# Reading a Designed Interface on a Bacterial Toxin, One Step at a Time

The surface this binder covers is mostly helical. It mixes greasy side chains, small glycines and positively charged residues, with a few loop residues at its edge. It belongs to the target, a bacterial toxin of the RelE/ParE family from a type II toxin-antitoxin system. The binder is a miniprotein of 63 residues.

All structures and outcomes here are computed, not measured: each effect comes from comparing how a structure prediction model rates the interface before and after a change. Whether any of these designs binds in reality is unknown.

Target sequence: MKDVEWLGDSLENLKTFPRQVCGPVGYALQAVQNGEKPLNAKPLKGKGVSGVFEIVQRHDTNTFRAVYIAKLKNAVYVLHCFQKKSKTGKQTQPKDMDLIKQRLKEARERDKEIEGEKQ

Starting design: MKIYELDFEIEDKIVTIYAKEENGKYEPVAIDSNGLKITEQTLKLLVEVGVDAGSYFSPYEEQ

Here is the predicted structure of the unmutated complex.
Amino acid sequence: MKDVEWLGDSLENLKTFPRQVCGPVGYALQAVQNGEKPLNAKPLKGKGVSGVFEIVQRHDTNTFRAVYIAKLKNAVYVLHCFQKKSKTGKQTQPKDMDLIKQRLKEARERDKEIEGEKQ
Amino acid sequence: MKIYELDFEIEDKIVTIYAKEENGKYEPVAIDSNGLKITEQTLKLLVEVGVDAGSYFSPYEEQ
Repeated sequence: MKDVEWLGDSLENLKTFPRQVCGPVGYALQAVQNGEKPLNAKPLKGKGVSGVFEIVQRHDTNTFRAVYIAKLKNAVYVLHCFQKKSKTGKQTQPKDMDLIKQRLKEARERDKEIEGEKQ
Repeated sequence: MKIYELDFEIEDKIVTIYAKEENGKYEPVAIDSNGLKITEQTLKLLVEVGVDAGSYFSPYEEQ
């Protein structure tokens, strides 16, 4: 079972969510660690984010997202957690997408670094 | 000593984590998982995020 690595402020962002969101997100991440795809996870749409998924949890009128990649060898990497409230809002905002792409690069580099340390 | 009760709703079930406070840190001491399998790593995560929410704690006090 892979450990979870929290990149950047992703864990700090999760801590700002209501407990009604944190519980289901945490439990979903447990399933991801076991090599499963949670029912509340879907592929992240976008260019350059192949293999990236988002856990989606609604609470009241707000939607919360935890973005992760699980296909890397050494860990499940949580790239970004954020709240989205938008009536047009099927798309991830450019600022969040840019951060996700930056942290995806960081996750791949970190995973290679861990692999080199095993030698 | 005070034991704090943290309630989480997961899959339409209430999962309750009991934590003790020591020096501003909370450590899980018991769980009522209501039949769900909760790993130690998930238990620690849920305490960490639940404590930081602050206003979601319900003190469990001995009468």

In the starting model, the binder meets the target through three regions. Phe8 and Ile10, on its first strand, rest against the target's Arg19, Gly23 and Tyr27. A loop around binder residues 36 to 39 meets Tyr27 and Gln30. The first helix places Leu45 against Trp6, while Glu48 and Asp52 form salt bridges with Lys15. Each step below changes the working design, meaning the best one so far.

## 1. Phe8 to Met, Leu36 to Phe, Thr42 to Ile, Ala53 to Ile

Does this set of replacements strengthen the binding of the binder to the target?

Result: No, binding is predicted to get far weaker, and the working design stays as it is. Phe8 lies against Arg19 and Gly23, Leu36 against Tyr27, and Thr42 hydrogen-bonds to Gln30; Ala53 only grazes Lys15. The model cannot place the variant with confidence, so there are no new contacts to compare. One plausible factor is that isoleucine at 42 cannot hydrogen-bond through its side chain, but the four changes cannot be separated.

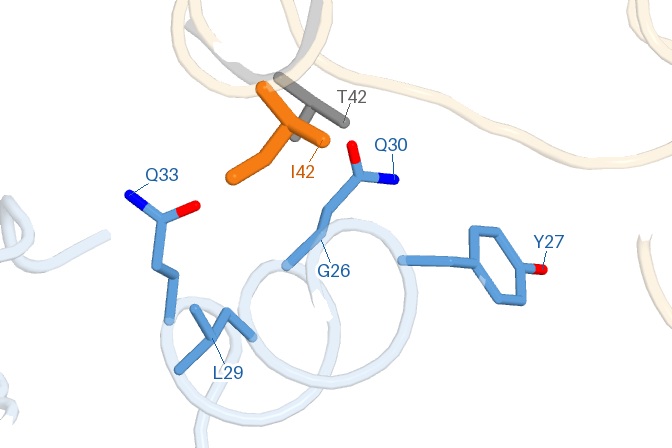
Close-up of Thr42 to Ile, with the old side chain gray, the new one orange, and target residues Gly26, Tyr27, Leu29, Gln30 and Gln33 blue. Throughout, dashed lines are the polar contacts of just the one model drawn; the text counts only contacts that most of the models share.

## 2. Asp7 to Glu, Ile10 to Met, Leu46 to Phe

In terms of binding, is this triple variant an improvement or a regression over the working design?

Result: Neither; it is predicted to perform on par, so nothing is carried forward. Glu7 grazes Arg19 just as Asp7 did, and Met10 keeps Ile10's contacts with Gly23 and Tyr27. On the helix, Leu46 makes only light contact with Cys22, Gly23 and Gly26, whereas Phe46 rests firmly on the two glycines. Elsewhere, Val49 loses its contact with Leu14. The gain and the loss may offset each other, though that is an inference.

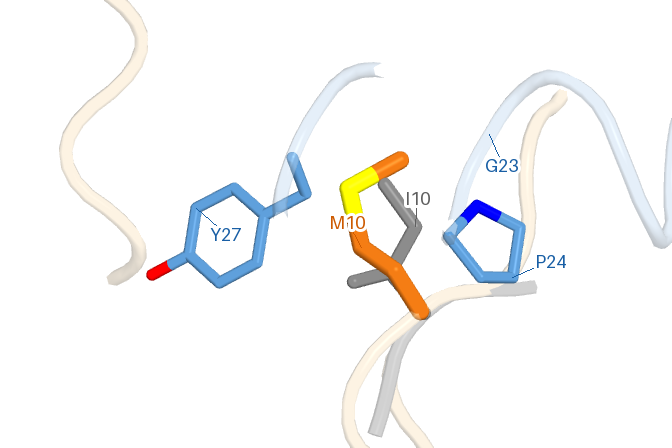
Close-up of Ile10 to Met beside target residues Gly23, Pro24 and Tyr27.

## 3. Ile17 to Ala, Lys37 to Asp, Leu45 to Met, Tyr56 to Lys

Where does this four-part variant land relative to the working design?

Result: On par, by prediction, and the working design is kept. Residue 17, on the second strand, has no steady contact with the target in either form. Asp37 keeps the hydrogen bond to Gln30, which comes from the binder's backbone and so does not depend directly on the side chain. Met45, also greasy, still covers Trp6. Lys56 loses the backbone hydrogen bond that Tyr56 made to Arg19, while Ala53 gains contact with that same arginine.

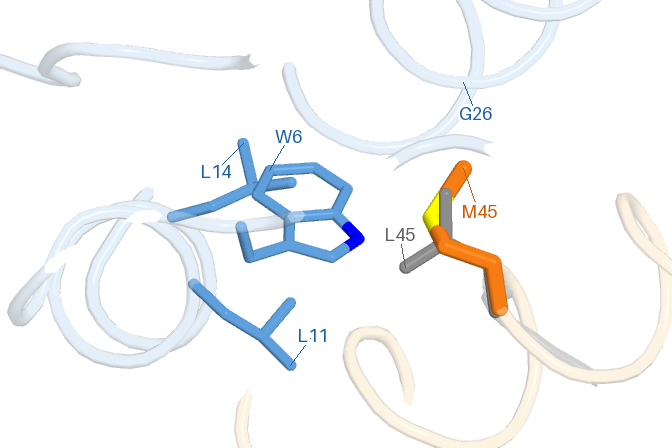
Close-up of Leu45 to Met beside target residues Trp6, Leu11, Leu14 and Gly26.

## 4. Thr39 to Ser, Leu46 to Phe, Ala53 to Asn

Do these three replacements together strengthen the binding of the binder to the target?

Result: Yes, binding is predicted to be stronger, and all three enter the working design. In the loop, Ser39 keeps both of Thr39's hydrogen bonds to Gln30 but gives up contact with Met1. Phe46 settles against Gly23, where Leu46 only grazed. Asn53 hydrogen-bonds to the backbone of Lys15, which Ala53 could not do with its side chain. Tyr56 also gains a hydrogen bond to the backbone of Arg19. The added ring and polar group plausibly help, but the step does not show which replacement matters most.

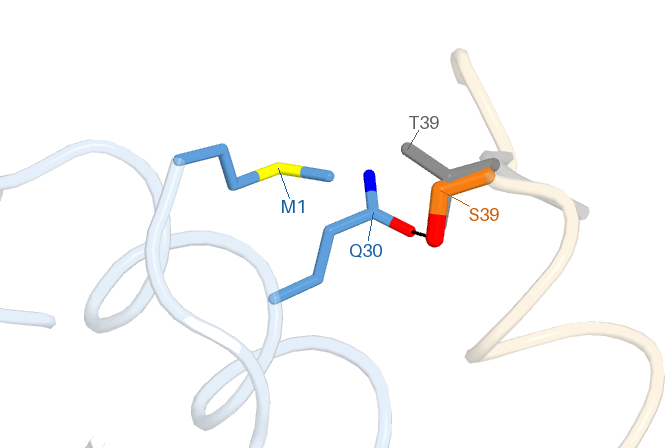
Close-up of Thr39 to Ser beside target residues Met1 and Gln30.

## 5. Lys37 to Thr, Gln41 to Arg, Val49 to Tyr

In terms of binding, is this variant an improvement or a regression over the working design?

Result: A regression, and a large one by prediction; the working design is unchanged. Before the change, Lys37 offers its backbone to Gln30, Gln41 hydrogen-bonds to Gln33, and Val49 sits on Cys22 from the helix. The variant has no reliable modelled placement, so the fate of these contacts is unknown. Tyrosine is much bulkier than valine and may fit poorly at 49, but the other two changes could equally be responsible.

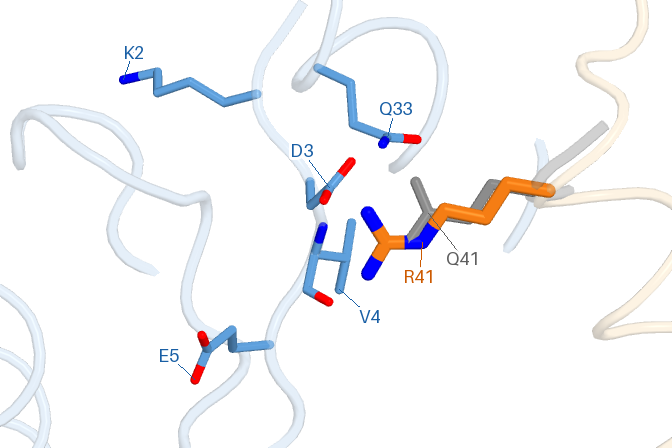
Close-up of Gln41 to Arg, the variant laid onto the earlier design's pose, beside target residues Lys2, Asp3, Val4, Glu5 and Gln33.

## 6. Glu11 to Ser, Lys37 to Arg, Leu45 to Phe, Glu48 to Arg

Where does this variant land relative to the working design?

Result: Far below it, according to the prediction, so the working design stands. Glu11 only brushes Tyr27, Lys37 makes its backbone hydrogen bond to Gln30, and Leu45 covers Trp6 and Leu14. Glu48 forms a salt bridge with Lys15. Again the model gives no trustworthy new arrangement. The likeliest problem is charge: Arg48 would set positive against positive at Lys15. That remains an inference, since four residues changed at once.

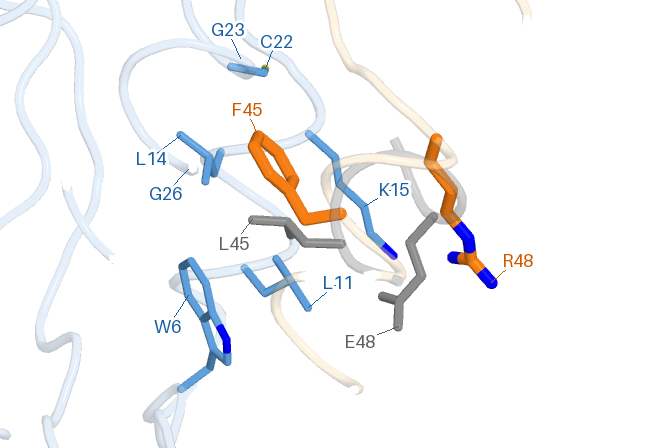
Close-up of Leu45 to Phe and Glu48 to Arg beside target residues Trp6, Leu11, Leu14, Lys15, Cys22, Gly23 and Gly26.

## 7. Val29 to Glu

Does Val29 to Glu strengthen the binding of the binder to the target?

Result: No, binding is predicted to get weaker, and the valine stays. Residue 29 is on the binder's third strand and has no steady contact with the target before or after the change. The only listed difference is that Leu45, on the helix, no longer reaches Leu14. The contacts do not clearly explain the result.

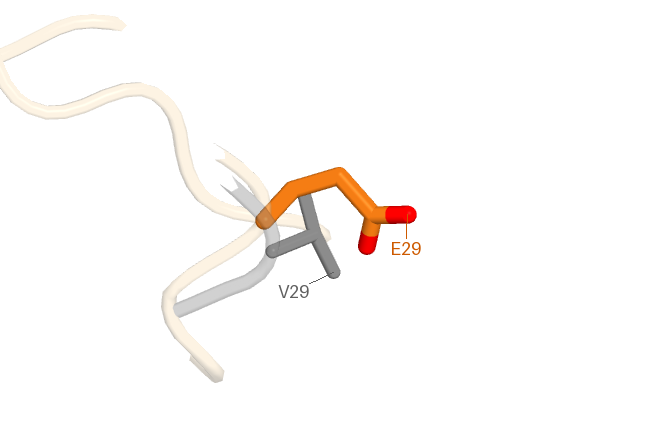
Close-up of Val29 to Glu, where no target residue is close enough to be drawn.

## 8. Phe46 to Met

In terms of binding, is the Phe46 to Met variant an improvement or a regression over the working design?

Result: A regression, predicted to be large, so Phe46 remains. This single change tests the helix position facing Gly23. Phenylalanine rests firmly there; methionine only skims it. Tyr56 also loses its hydrogen bond to the backbone of Arg19. Methionine is greasy too, so the inference is that the aromatic ring itself matters here.

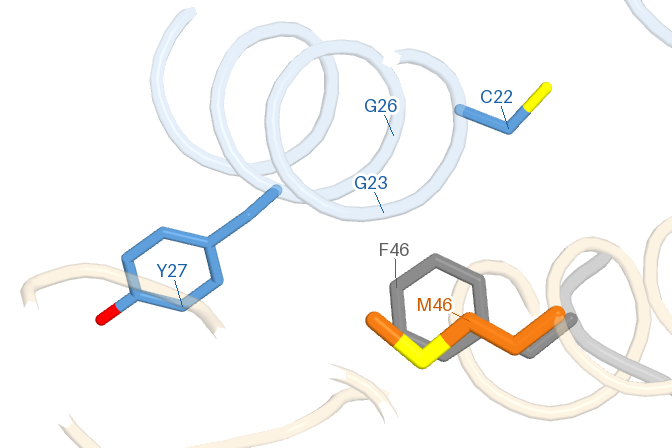
Close-up of Phe46 to Met beside target residues Cys22, Gly23, Gly26 and Tyr27.

## 9. Leu36 to Trp, Ser39 to Gln, Val49 to Tyr

Where does this triple variant land relative to the working design?

Result: Far below it, by prediction, and none of the three is kept. Leu36 lies on Tyr27, Ser39 holds Gln30 with two hydrogen bonds, and Val49 touches Cys22. The model finds no dependable placement for the variant. All three new side chains are larger than the old ones, so crowding is a reasonable suspicion, but no single replacement can be blamed.

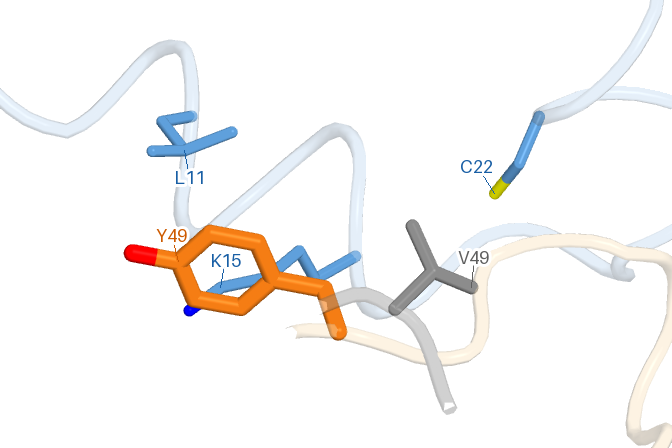
Close-up of Val49 to Tyr, the variant laid onto the earlier design's pose, beside target residues Leu11, Lys15 and Cys22.

## 10. Tyr56 to Trp

Does Tyr56 to Trp strengthen the binding of the binder to the target?

Result: Yes, and the predicted gain is large; Trp56 joins the working design. Residue 56 is in the loop after the helix. Tyr56 hydrogen-bonds to the backbone of Arg19 and lies against that residue. Trp56 gives up the hydrogen bond but covers both Pro18 and Arg19. Leu45 loses its contact with Leu14, yet the prediction still improves. Because the change is made alone, the gain belongs to it, and the likely reason is the larger aromatic surface.

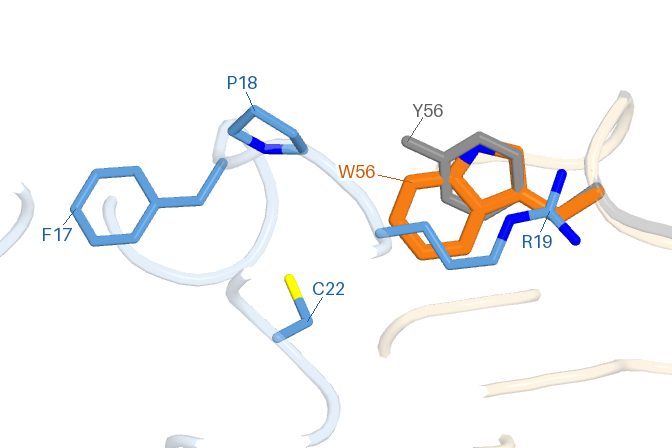
Close-up of Tyr56 to Trp beside target residues Phe17, Pro18, Arg19 and Cys22.

## 11. Ser39 to Ala, Leu45 to Phe, Phe46 to Ile

In terms of binding, is this variant an improvement or a regression over the working design?

Result: A regression, again predicted to be large, and the working design holds. Ala39 keeps the backbone hydrogen bond to Gln30 but loses the one made by serine's side chain. Phe45 reaches more of the target than Leu45 did, adding Leu11, Leu14 and Gly26 to Trp6. Ile46 keeps Gly23 but drops Gly26. On the strand, Phe8 loses Arg19 and Ile10 trades Gly23 for Pro24. The new contacts evidently do not make up for what is lost, though the share of each change is unclear.

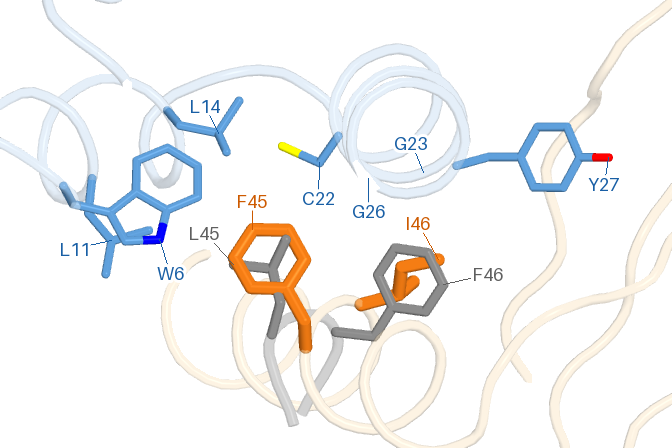
Close-up of Leu45 to Phe and Phe46 to Ile beside target residues Trp6, Leu11, Leu14, Cys22, Gly23, Gly26 and Tyr27.

## 12. Lys37 to Ile, Ser39 to Asn, Asn53 to Glu, Trp56 to Tyr

Where does this four-part variant land relative to the working design?

Result: Far below it, as predicted, so all four are set aside. Ile37 retains the backbone hydrogen bond to Gln30. Asn39 also keeps its backbone bond there, but its side chain now bonds to Gln33 instead. Glu53 leaves the backbone of Lys15 for Pro18 and Arg19, and Tyr56 no longer covers Pro18. Restoring the smaller ring at 56 probably contributes, given the gain that Trp56 brought alone, but the other changes may matter as well.

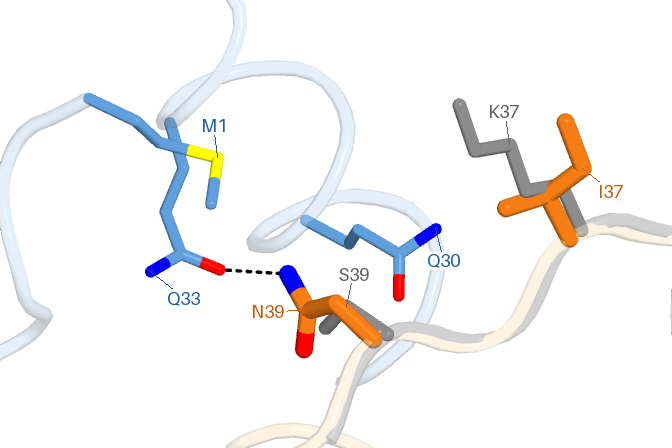
Close-up of Ser39 to Asn and Lys37 to Ile beside target residues Met1, Gln30 and Gln33.

## 13. Glu5 to Lys, Glu9 to Arg, Gly54 to Glu, Glu61 to Lys

Do these four replacements together strengthen the binding of the binder to the target?

Result: Yes, binding is predicted to be stronger, and all four are carried forward. Yet residues 5, 54 and 61 have no steady contact with the target in either form, and residue 9, on the first strand, merely grazes Pro24 before and after. Three acids become bases and a glycine becomes an acid, so the binder's overall charge shifts. The contacts do not explain the gain, and it cannot be assigned to any one position.

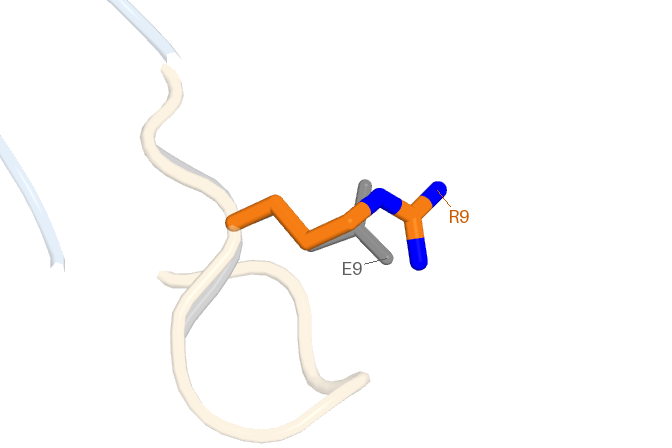
Close-up of Glu9 to Arg, where no target residue is close enough to be drawn.

## 14. Phe46 to Ser

In terms of binding, is the Phe46 to Ser variant an improvement or a regression over the working design?

Result: A regression, with a large predicted loss, and Phe46 stays. Phenylalanine covers Gly23 and Gly26, while serine only glances against Arg19 and Gly23. Glu11 also loses Tyr27, and Gln41 loses a hydrogen bond to Asp3. Serine is small and polar, so it probably leaves this greasy contact largely unfilled.

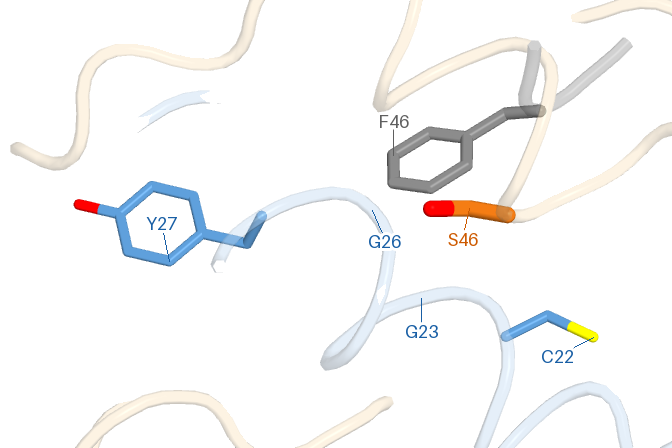
Close-up of Phe46 to Ser beside target residues Cys22, Gly23, Gly26 and Tyr27.

## 15. Asn53 to Ala

Where does the Asn53 to Ala variant land relative to the working design?

Result: Far below it, by prediction, so the asparagine remains. Asn53 sits in the loop after the helix, and its side chain hydrogen-bonds to the backbone of Lys15. Alanine has no polar group to do this and makes no steady contact with the target. Gln41 loses its bond to Asp3 as well. Since only residue 53 changes, the missing hydrogen bond is a likely cause.

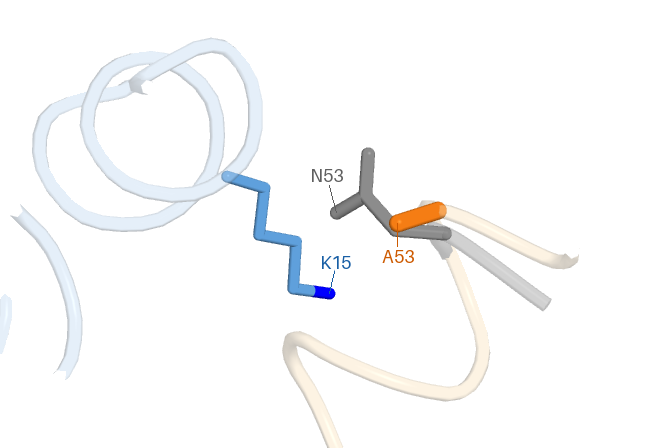
Close-up of Asn53 to Ala beside target residue Lys15.

## 16. Ile38 to Val

Does Ile38 to Val strengthen the binding of the binder to the target?

Result: No, binding is predicted to stay about the same, and the working design keeps its isoleucine. In the loop, Ile38 leans on Tyr27; the shorter valine loses that contact and only brushes Gln30. Gln41 again loses its bond to Asp3. Neither contact therefore seems decisive in the prediction.

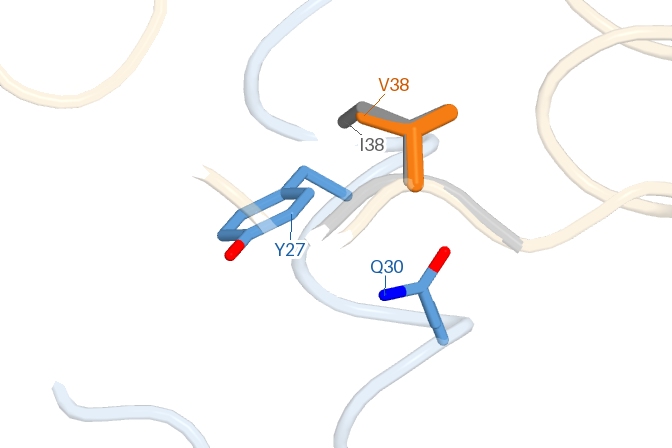
Close-up of Ile38 to Val beside target residues Tyr27 and Gln30.

## 17. Leu45 to Phe, Phe46 to Ile, Asn53 to His

In terms of binding, is this variant an improvement or a regression over the working design?

Result: A regression, predicted to be large, and nothing is carried forward. Phe45 once more spreads over Trp6, Leu11, Leu14 and Gly26, while Ile46 keeps only Gly23. His53 preserves the hydrogen bond to the backbone of Lys15. Asp7 even gains a salt bridge with Arg19, but Phe8 loses that arginine and Glu11 loses Tyr27. Keeping the bond at 53 is not enough here; losing the ring at 46 is a plausible reason.

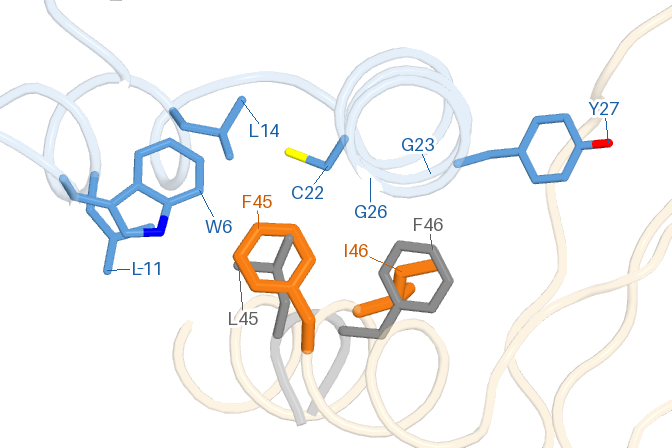
Close-up of Leu45 to Phe and Phe46 to Ile beside target residues Trp6, Leu11, Leu14, Cys22, Gly23, Gly26 and Tyr27.

## 18. Ile10 to Glu, Glu11 to Asp, Glu48 to Met, Asp52 to Asn

Where does this four-part variant land relative to the working design?

Result: Far below it, according to the prediction, and the working design stays put. Ile10 rests on Gly23 and Tyr27, Glu11 touches Tyr27, and Glu48 and Asp52 both form salt bridges with Lys15. The model offers no confident placement for the variant. Met48 and Asn52 carry no charge, so neither could form a salt bridge with Lys15. That is a likely contributor, though the charge introduced at 10 may also hurt.

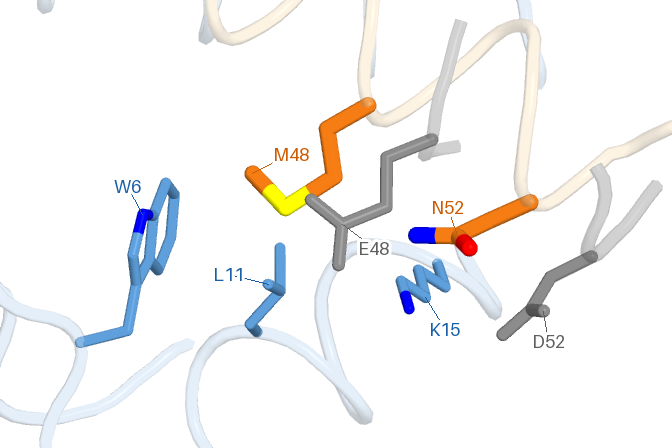
Close-up of Glu48 to Met and Asp52 to Asn, the variant laid onto the earlier design's pose, beside target residues Trp6, Leu11 and Lys15.

## The design that comes out ahead

The best design overall is the one reached in Step 13. It is predicted to bind far better than the starting design, and its modelled interface is confident.

Final design: MKIYKLDFRIEDKIVTIYAKEENGKYEPVAIDSNGLKISEQTLKLFVEVGVDNESWFSPYKEQ

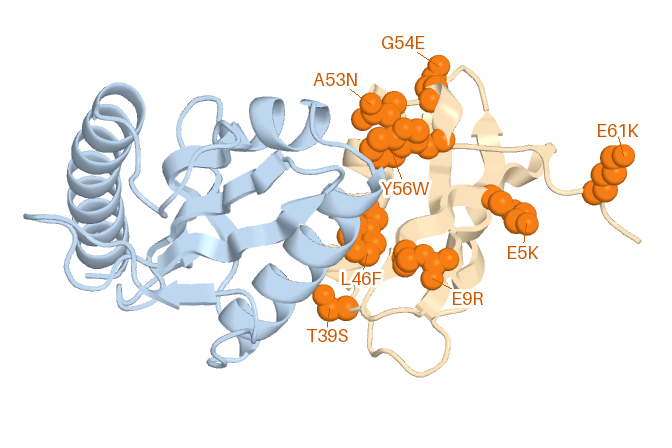
The whole final complex, with the target pale blue, the binder pale orange, and the side chains that differ from the start shown as orange spheres.

## What this target wants from a binder

The predictions favor a large aromatic side chain at two binder positions. At 46, phenylalanine covers the target's Gly23 and Gly26; methionine and serine each fare far worse alone, and isoleucine appears only in losing combinations. At 56, tryptophan over Pro18 and Arg19 gives the clearest single gain.

They also favor a polar side chain at 53 that can hydrogen-bond to the backbone of Lys15. Asparagine does this, and alanine alone is far worse. Histidine keeps the bond but loses in company, so the bond alone does not secure a good result.

Lys15 itself appears to want negative charge opposite it, as Glu48 and Asp52 provide. Removing or reversing that charge occurs only in variants predicted to be far worse, always alongside other changes.

Around these anchors, the evidence is softer. Serine at 39 holds Gln30 well, while alanine, asparagine and glutamine appear only in losing groups. Leucine at 45 suits Trp6, and methionine is tolerated in one group; phenylalanine touches more of the target yet loses every time, never alone. Valine at 49 is best left small, since tyrosine appears twice in failing sets. Position 38 is forgiving: valine matches isoleucine. At 37, the hydrogen bond to Gln30 comes from the backbone, and it persists with aspartate or isoleucine.

Finally, contacts are not the whole story. Glutamate at 29 weakens the prediction without touching the target, and the four charge changes of Step 13 improve it together without adding any contact. The predictions favor protecting the anchors first, then testing distant changes singly to learn which ones matter.